# Editing a minibinder against a Bacillota protein

The target is a large polyvalent protein-associated domain-containing protein from Bacillota.

Target sequence: MDINNYDYLLRNVLVSGLQVKAYEDKYERTDYMYCIENGLVYDEEQHQRLGYKLDAYKDIYIKDLENYVNCICENKDIDLDDLKLYYKEKLEND

Starting binder: SKKEFRKLMKQTYDASEKGEPVSDSTIAAILAEIVSNVDRIIDILAKGNLSDDDKKEIRSLKRAVRNYPVLLKFAKLVNEKAAELAAAANQ

Modelled complex:
């Protein structure tokens, strides 16, 4: 298995996930009720733009997660018999 | 957690020994562990100001997030073999 490829793909998942978190926070803090409760001016266009960006980052995050998981699942060099032996040994040694 | 990984590993291995498919609940649990461990890493990173304990937790979570996709591949290969055996039995 190419461990550097997994590290790269996992890094992509974490980066996009952090962007989702950041835009979730921005979207919540520009909500109409949040603005009213905090004495802020509500900017509907700004809030809508953040919603579109949040949705875009969620799509990227899901795609990055799929890429990470599928990288190993699509590796045709991984043999059933080798994995059986590997997991048998792991179960016996615990 | 290590306890959950070992449980799912044993369920998958036992199915492989019997030539049977891995249960849908086991596969769903493996996928759920990937998502929840990734989500936990992201939560820790988003918090900022990482302690030494936070860094240890992230290293452990990264190991789990790497190991679960391999177990998922094993489960998929077990299912492929079980399907081959079922098809052969019906001929």
């Amino acid at each position: 298995m190419d461990i550097n490829n997994y590290d790269y793909l996992l890094r992509n998942v974490l980066v996009s996930g952090l962007q989702v978190k950041a835009y979730e926070d921005k979207y919540e803090r520009t909500d109409y009720m949040y603005c009213i409760e905090n004495g802020l001016v509500y900017d509907e266009e700004q809030h809508q733009r953040l919603g579109y960006k949040l949705d875009a980052y969620k799509d990227i995050y899901i795609k990055d997660l799929e890429n990470y998981v599928n990288c190993i699942c699509e590796n045709k060099d991984i043999d059933l018999d080798d994995l059986k032996l590997y997991y048998k040994e792991k179960l016996e040694n615990d | 957690s290590k306890k959950e990984f070992r449980k799912l590993m044993k369920q998958t291995y036992d199915a492989s020994e019997k030539g049977e498919p891995v249960s849908d609940s086991t596969i769903a649990a493996i996928l759920a562990e990937i998502v929840s461990n990734v989500d936990r890493i992201i939560d820790i990173l988003a918090k900022g100001n990482l302690s030494d304990d936070d860094k240890k937790e992230i290293r452990s979570l990264k190991r789990a997030v790497r190991n679960y996709p391999v177990l998922l591949k094993f489960a998929k290969l077990v299912n492929e073999k079980a399907a081959e055996l079922a098809a052969a039995a019906n001929q």

All structures and outcomes here are computed predictions, and none comes from an experiment.

1. What happens when the binder's Arg6 goes to Trp, Lys10 to Ser and Ile42 to Trp? Arg6 forms a salt bridge with target Asp94, Lys10 grazes target Leu91, and Ile42 nestles among target Leu14, Gly17, Leu18, Lys21 and Tyr61. Prediction: The mutant ranks far below the starting binder, which remains the working design. No reliable bound arrangement emerges. Tryptophan may be too bulky for the hollow at target Gly17, though the edits cannot be separated here.

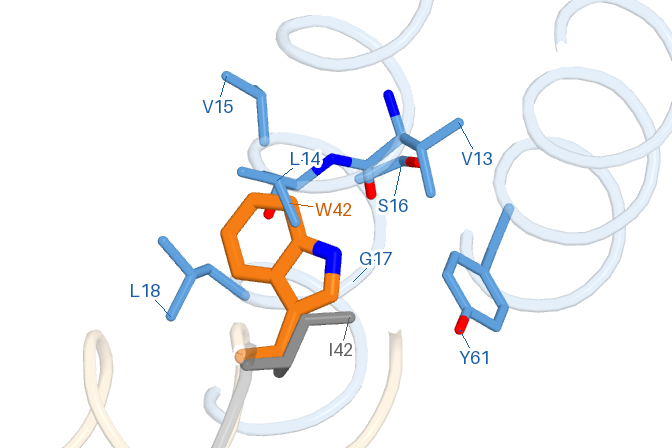
Ile42 to Trp, overlaid on the earlier design's pose near target Leu14, Gly17, Leu18 and Tyr61, with the old side chain gray, the new one orange and target residues blue. These views use one predicted model apiece and draw its polar contacts as dashes; the description keeps to bonds found in a majority of the models.

2. How does the binder fare with Asp43 to Ser and Leu45 to Ile? Asp43 pairs with target Lys21, and Leu45 brushes target Leu14 and Leu18. Prediction: The ranking hardly moves, so neither edit is kept. Ser43 gives up the salt bridge, while Ile45 settles against Leu18. The changes may offset each other, or both may be minor.

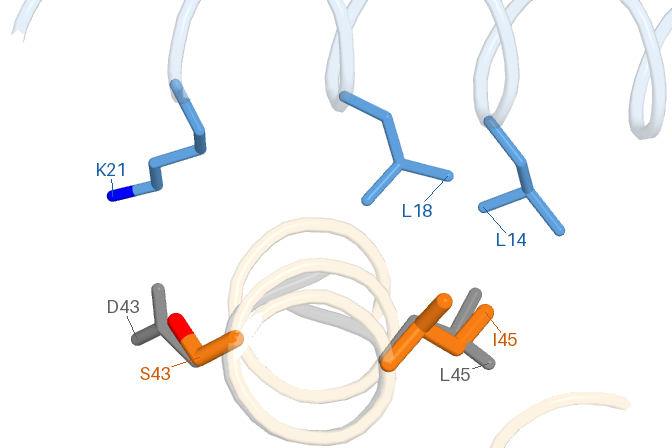
Leu45 to Ile and Asp43 to Ser, with target Leu14, Leu18 and Lys21.

3. What about Ile42 to Ala with Ala46 to Leu? Ile42 fills the hollow at target Gly17, and Ala46 just reaches target Leu18. Prediction: The modelled interface deteriorates sharply, and the mutant is dropped. Ala42 touches only target Lys21, while Leu46 meets Leu18 and Lys21. New contacts nearby apparently cannot make up for emptying the hollow.

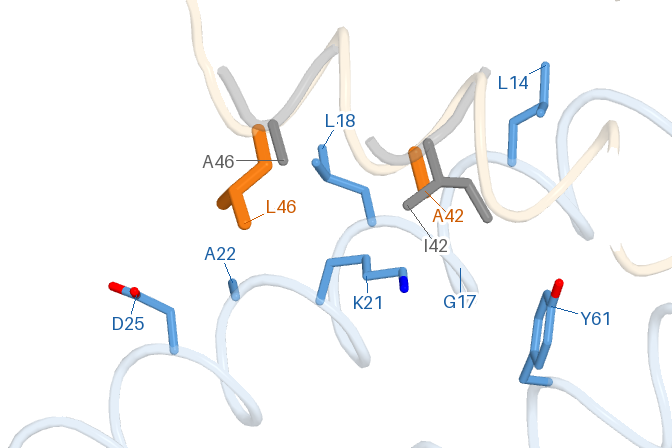
Ile42 to Ala and Ala46 to Leu, with target Leu14, Gly17, Leu18, Lys21 and Tyr61.

4. What follows from Met9 to Ile, Arg63 to Gln and Arg66 to Phe? Met9 lies against target Tyr87, Lys90 and Leu91, Arg63 has no lasting partner, and Arg66 rests on target Ile3. Prediction: These edits are predicted to strengthen binding, and the mutant becomes the working design. Ile9 retains Tyr87 and Leu91, Gln63 stays free, and Phe66 meets target Met1, Tyr6 and Ile72. An aromatic ring plausibly suits this nonpolar patch better than a charge, although no edit is tested alone.

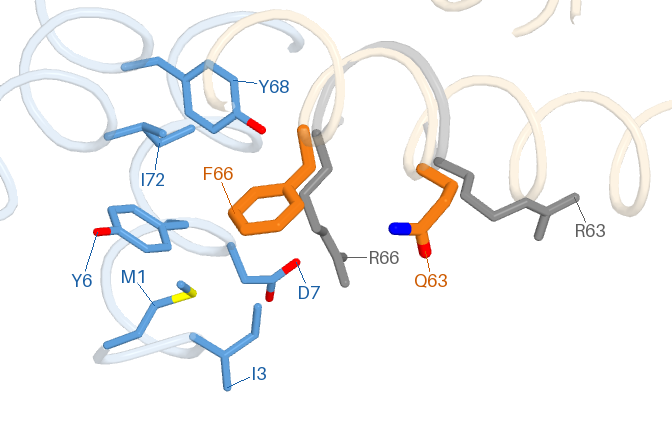
Arg66 to Phe and Arg63 to Gln, with target Met1, Ile3, Tyr6 and Ile72.

5. What do Ile42 to Val and Pro69 to Thr do? Ile42 occupies the hollow, and Pro69, in the binder's third helix, touches target Val69 and Ile72. Prediction: The mutant scores above the working design and replaces it. Both new residues keep the old partners, while binder Ala46 gains target Lys21 and binder Ile34 loosens from target Val69. These shifts do not clearly explain the gain; removing proline may relieve helix strain.

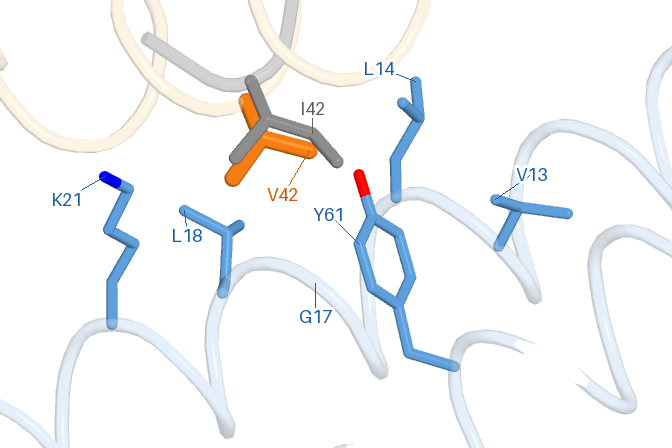
Ile42 to Val, with target Leu14, Gly17, Leu18, Lys21 and Tyr61.

6. How do Val35 to Ile, Leu71 to Tyr and Val78 to Thr compare? The valines skim target Leu65 and Leu80, respectively. Leu71 leans on target Tyr87 and hydrogen-bonds to it through the binder's backbone. Prediction: The mutant ranks about level and is set aside. Ile35 and Thr78 remain peripheral. Tyr71 loses the packing but keeps the hydrogen bond, which requires no particular side chain.

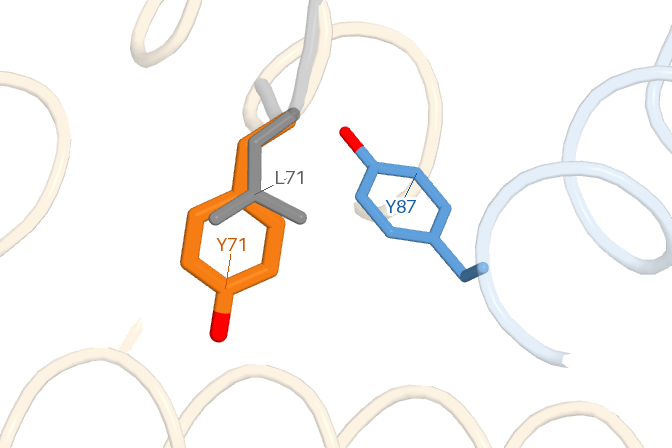
Leu71 to Tyr, with target Tyr87.

7. What comes of Ile34 to Lys and Asp39 to Glu? Ile34 lightly touches target Leu65 and Val69, and Asp39 hydrogen-bonds to target Tyr61. Prediction: The pair is predicted to destabilize the complex severely and is discarded. Glu39 loses the hydrogen bond, binder Val42 loses Tyr61, and Lys34 only grazes Val69. Glutamate's extra length, a charge beside nonpolar residues, or both could be responsible.

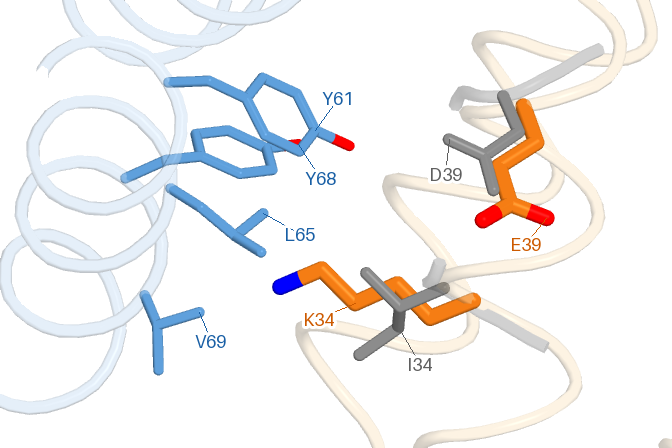
Ile34 to Lys and Asp39 to Glu, with target Tyr61, Leu65 and Val69.

8. What is the effect of Arg6 to Ile and Leu77 to Asp? Arg6 bonds to the backbone of target Leu91 and pairs with target Asp94, while Leu77 contacts target Asp79 and Leu80. Prediction: Little changes in the ranking, and the working design stays. Ile6 merely rests against Asp94, and Asp77 keeps Leu80. Arginine's polar links seem dispensable, perhaps because water competes for the target's chain end.

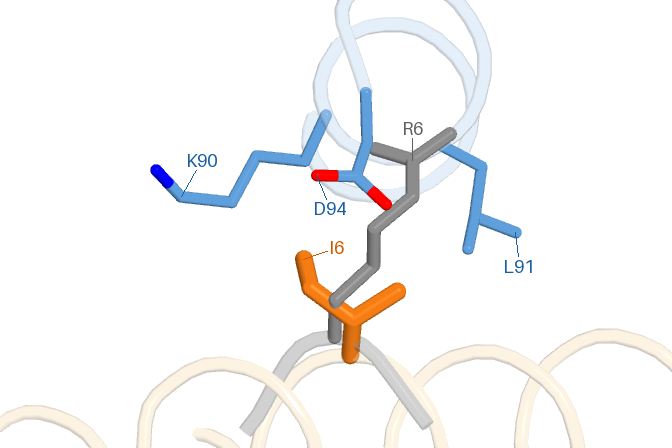
Arg6 to Ile, with target Lys90, Leu91 and Asp94.

9. Where do Val42 to Ile, Phe66 to Val and Asn67 to Ser leave the binder? Val42 sits in the hollow, Phe66 covers target Met1, Asp2, Ile3, Tyr6 and Ile72, and Asn67 brushes target Tyr87. Prediction: This mutant ranks lower and is not kept. Ile42 and Ser67 have the same partners as before, but Val66 only skims target Tyr68. Losing the ring's broad contact is the likeliest cause.

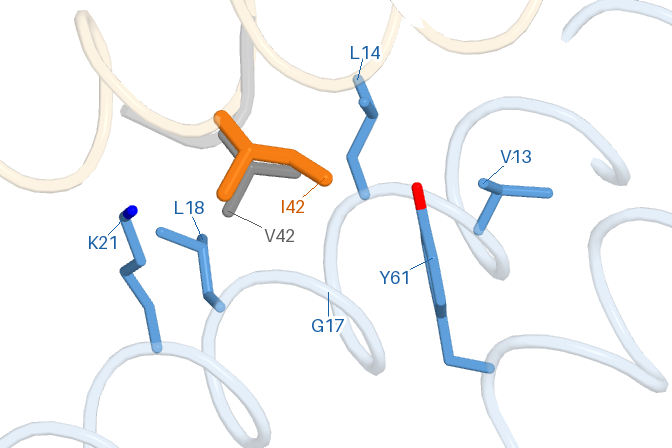
Val42 to Ile, with target Leu14, Gly17, Leu18, Lys21 and Tyr61.

10. What if Lys73 goes to Gln and Lys81 to Asp? Lys73 touches target Met1, Cys73, Ile78 and Leu83 and hydrogen-bonds to the target backbone at Ile72, Cys73 and Asn75. Lys81 lies on target Leu80. Prediction: The mutant scores about the same and is left behind. Gln73 retains Cys73, Leu83 and the bond to Asn75, and Asp81 still meets Leu80. A neutral hydrogen-bond donor may be enough at binder position 73.

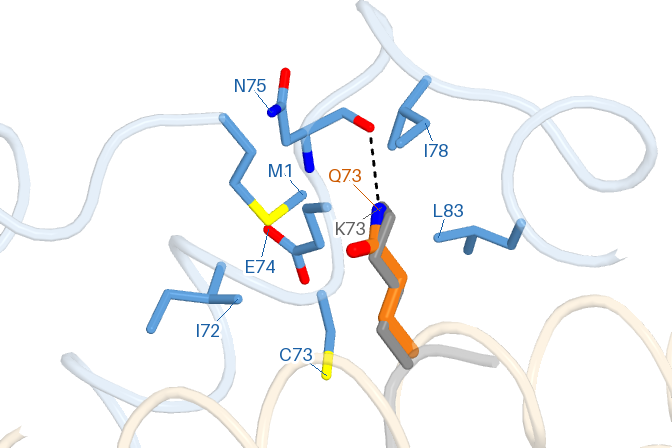
Lys73 to Gln, with target Met1, Ile72, Cys73, Asn75, Ile78 and Leu83.

11. How does the complex respond to Ala32 to Lys, Val42 to Ile and Phe66 to Glu? Ala32 has no regular partner, Val42 fills the hollow, and Phe66 spans the patch around target Tyr6. Prediction: The edits are predicted to weaken binding and are not carried forward. Lys32 remains free and Ile42 keeps valine's partners, but Glu66 only brushes target Ile3 and Tyr68. A carboxylate is probably a poor substitute for the ring on this largely nonpolar surface.

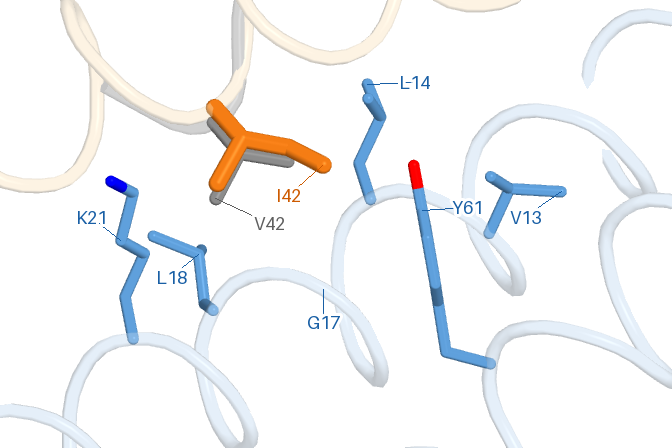
Val42 to Ile, with target Leu14, Gly17, Leu18, Lys21 and Tyr61.

12. What results from Ser16 to Phe, Lys62 to Tyr and Asn67 to Asp? Ser16 grazes target Lys84, Lys62 rests on target Leu10, and Asn67 just reaches target Tyr87. Prediction: The modelled interface is about as good as before, so the working design stands. Tyr62 and Asp67 keep the old partners. Phe16 contacts target Leu80 and Lys84, but binder Glu17 loses its salt bridge to Lys84, possibly cancelling a gain.

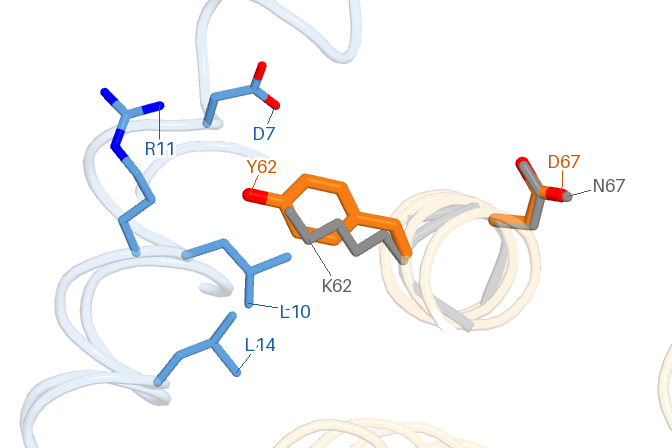
Lys62 to Tyr and Asn67 to Asp, with target Asp7, Leu10, Arg11 and Leu14.

13. How do Phe66 to Ile, Leu71 to Tyr and Leu77 to Tyr play out? Phe66 covers the patch at target Tyr6, Leu71 holds target Tyr87, and Leu77 meets target Asp79 and Leu80. Prediction: The mutant scores far below the working design and is dropped. Tyr77 adds contacts with target Ile78 and Leu83, but Ile66 only grazes target Tyr68, and Tyr71 loses the backbone hydrogen bond. Nonpolar character alone seems insufficient at position 66, though either tyrosine may add to the loss.

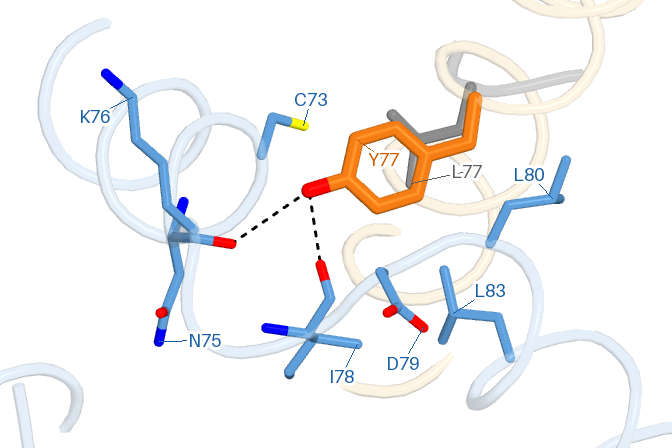
Leu77 to Tyr, with target Ile78, Asp79, Leu80 and Leu83.

14. What do Glu17 to Leu and Lys81 to Tyr bring? Glu17 pairs with target Lys84, and Lys81 touches target Leu80. Prediction: Predicted binding is essentially unchanged, and neither edit is adopted. Leu17 makes only faint contact with Lys84, while Tyr81 keeps Leu80. This salt bridge appears to contribute little.

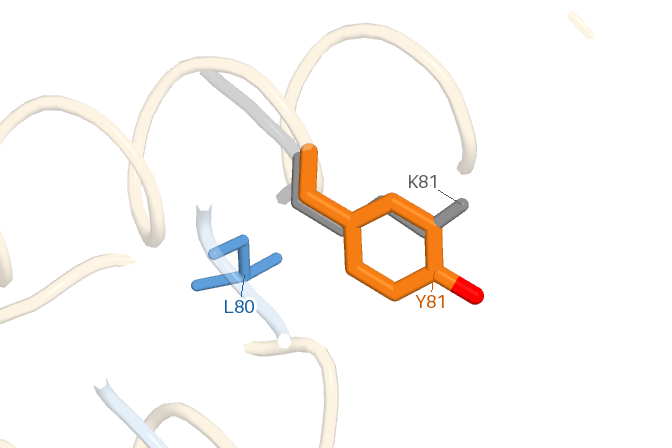
Lys81 to Tyr, with target Leu80.

15. What happens with Val42 to Ile and Lys76 to Leu? Val42 sits beside target Gly17, and Lys76 lies against target Cys73. Prediction: The two designs rank alike, and the working design is retained. Both positions keep their partners, although binder Ala46 loses target Lys21. Valine and isoleucine look interchangeable, which points toward Thr69 for the gain in mutant 5 and position 66 for the losses in mutants 9 and 11.

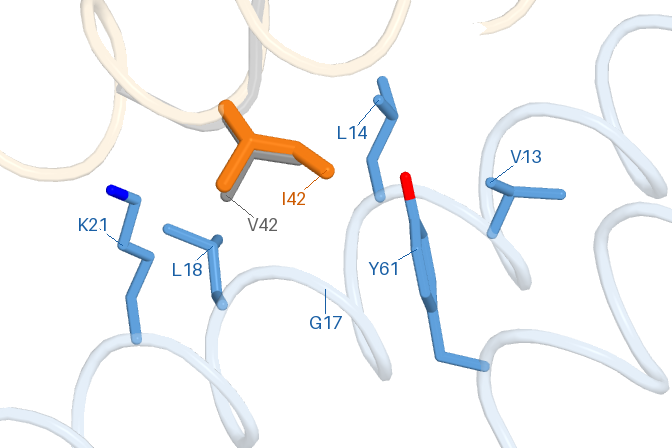
Val42 to Ile, with target Leu14, Gly17, Leu18, Lys21 and Tyr61.

16. How does the binder take Lys10 to Ser and Asp43 to Ala? Lys10 skims target Leu91, and Asp43 forms a salt bridge with target Lys21. Prediction: No clear difference appears, and the edits are not kept. Ser10 still skims Leu91, and Ala43 loses contact. As in mutant 2, the bridge seems optional. The tolerance of Ser10 also casts suspicion on the tryptophans in mutant 1.

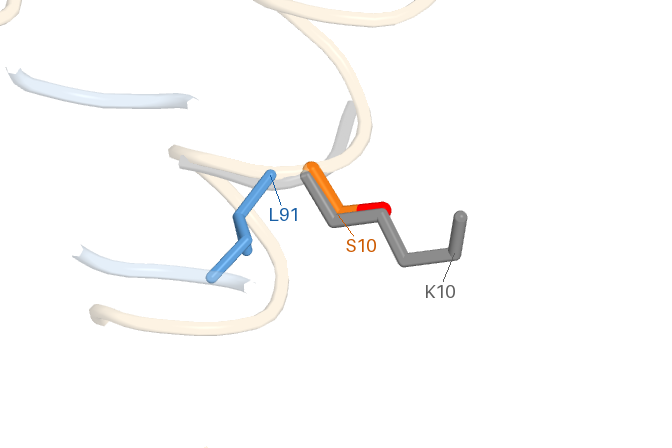
Lys10 to Ser, with target Leu91.

17. What about Ile9 to Met and Val78 to Ser? Ile9 contacts target Tyr87 and Leu91, and Val78 brushes target Leu80. Prediction: The mutant scores level with the working design, which stays. Met9 regains target Lys90, and Ser78 remains marginal. Either nonpolar residue seems to serve at position 9, further suggesting that Phe66 drives the gain in mutant 4.

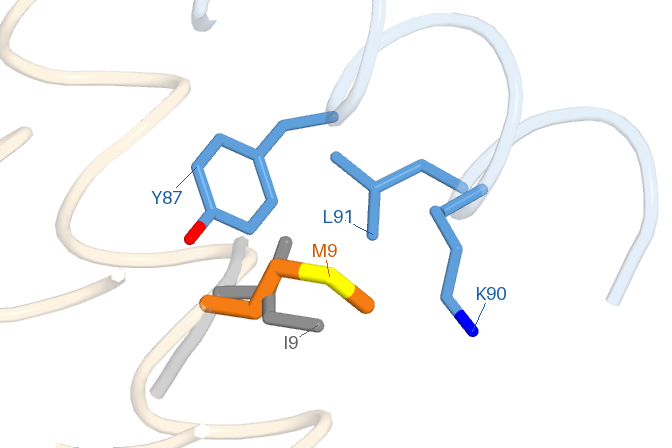
Ile9 to Met, with target Tyr87, Lys90 and Leu91.

The best design overall is mutant 5, which carries Met9 to Ile, Ile42 to Val, Arg63 to Gln, Arg66 to Phe and Pro69 to Thr. It ranks far above the starting binder, and its interface is modelled with confidence.

Final binder: SKKEFRKLIKQTYDASEKGEPVSDSTIAAILAEIVSNVDRIVDILAKGNLSDDDKKEIRSLKQAVFNYTVLLKFAKLVNEKAAELAAAANQ

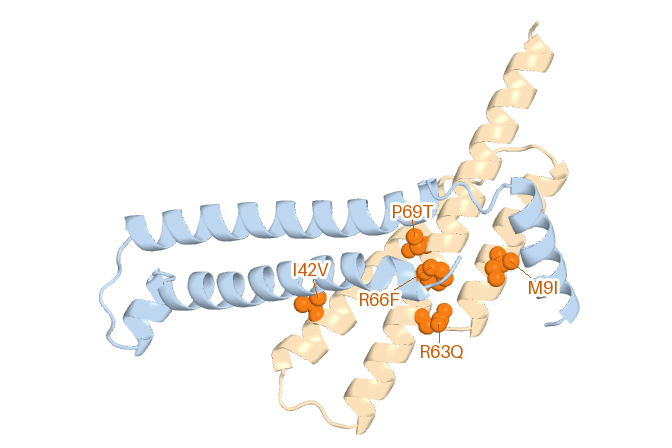
The whole final complex, with the target pale blue, the binder pale orange and side chains that differ from the start as orange spheres.

What does this target want from a binder? The predictions favor well-fitted nonpolar contacts, with the caveat that every mutant combines edits. They favor phenylalanine at binder position 66, against target Met1, Ile3, Tyr6 and Ile72, and valine or isoleucine at 42, in the hollow beside target Gly17. Threonine appears preferable to proline at 69, and either isoleucine or methionine suits position 9. Binder Tyr13 and Phe74 also contact the target helix bearing Lys84, but are never varied.

Among polar contacts, the predictions support keeping binder Asp39 on target Tyr61, with nonpolar Ile34 nearby, and a hydrogen-bond donor at 73. The salt bridges from binder positions 6, 17 and 43 look optional. The choices to avoid are those found in lower-ranking mutants: alanine or tryptophan at 42, valine, isoleucine or glutamate in place of Phe66, and Lys34 together with Glu39.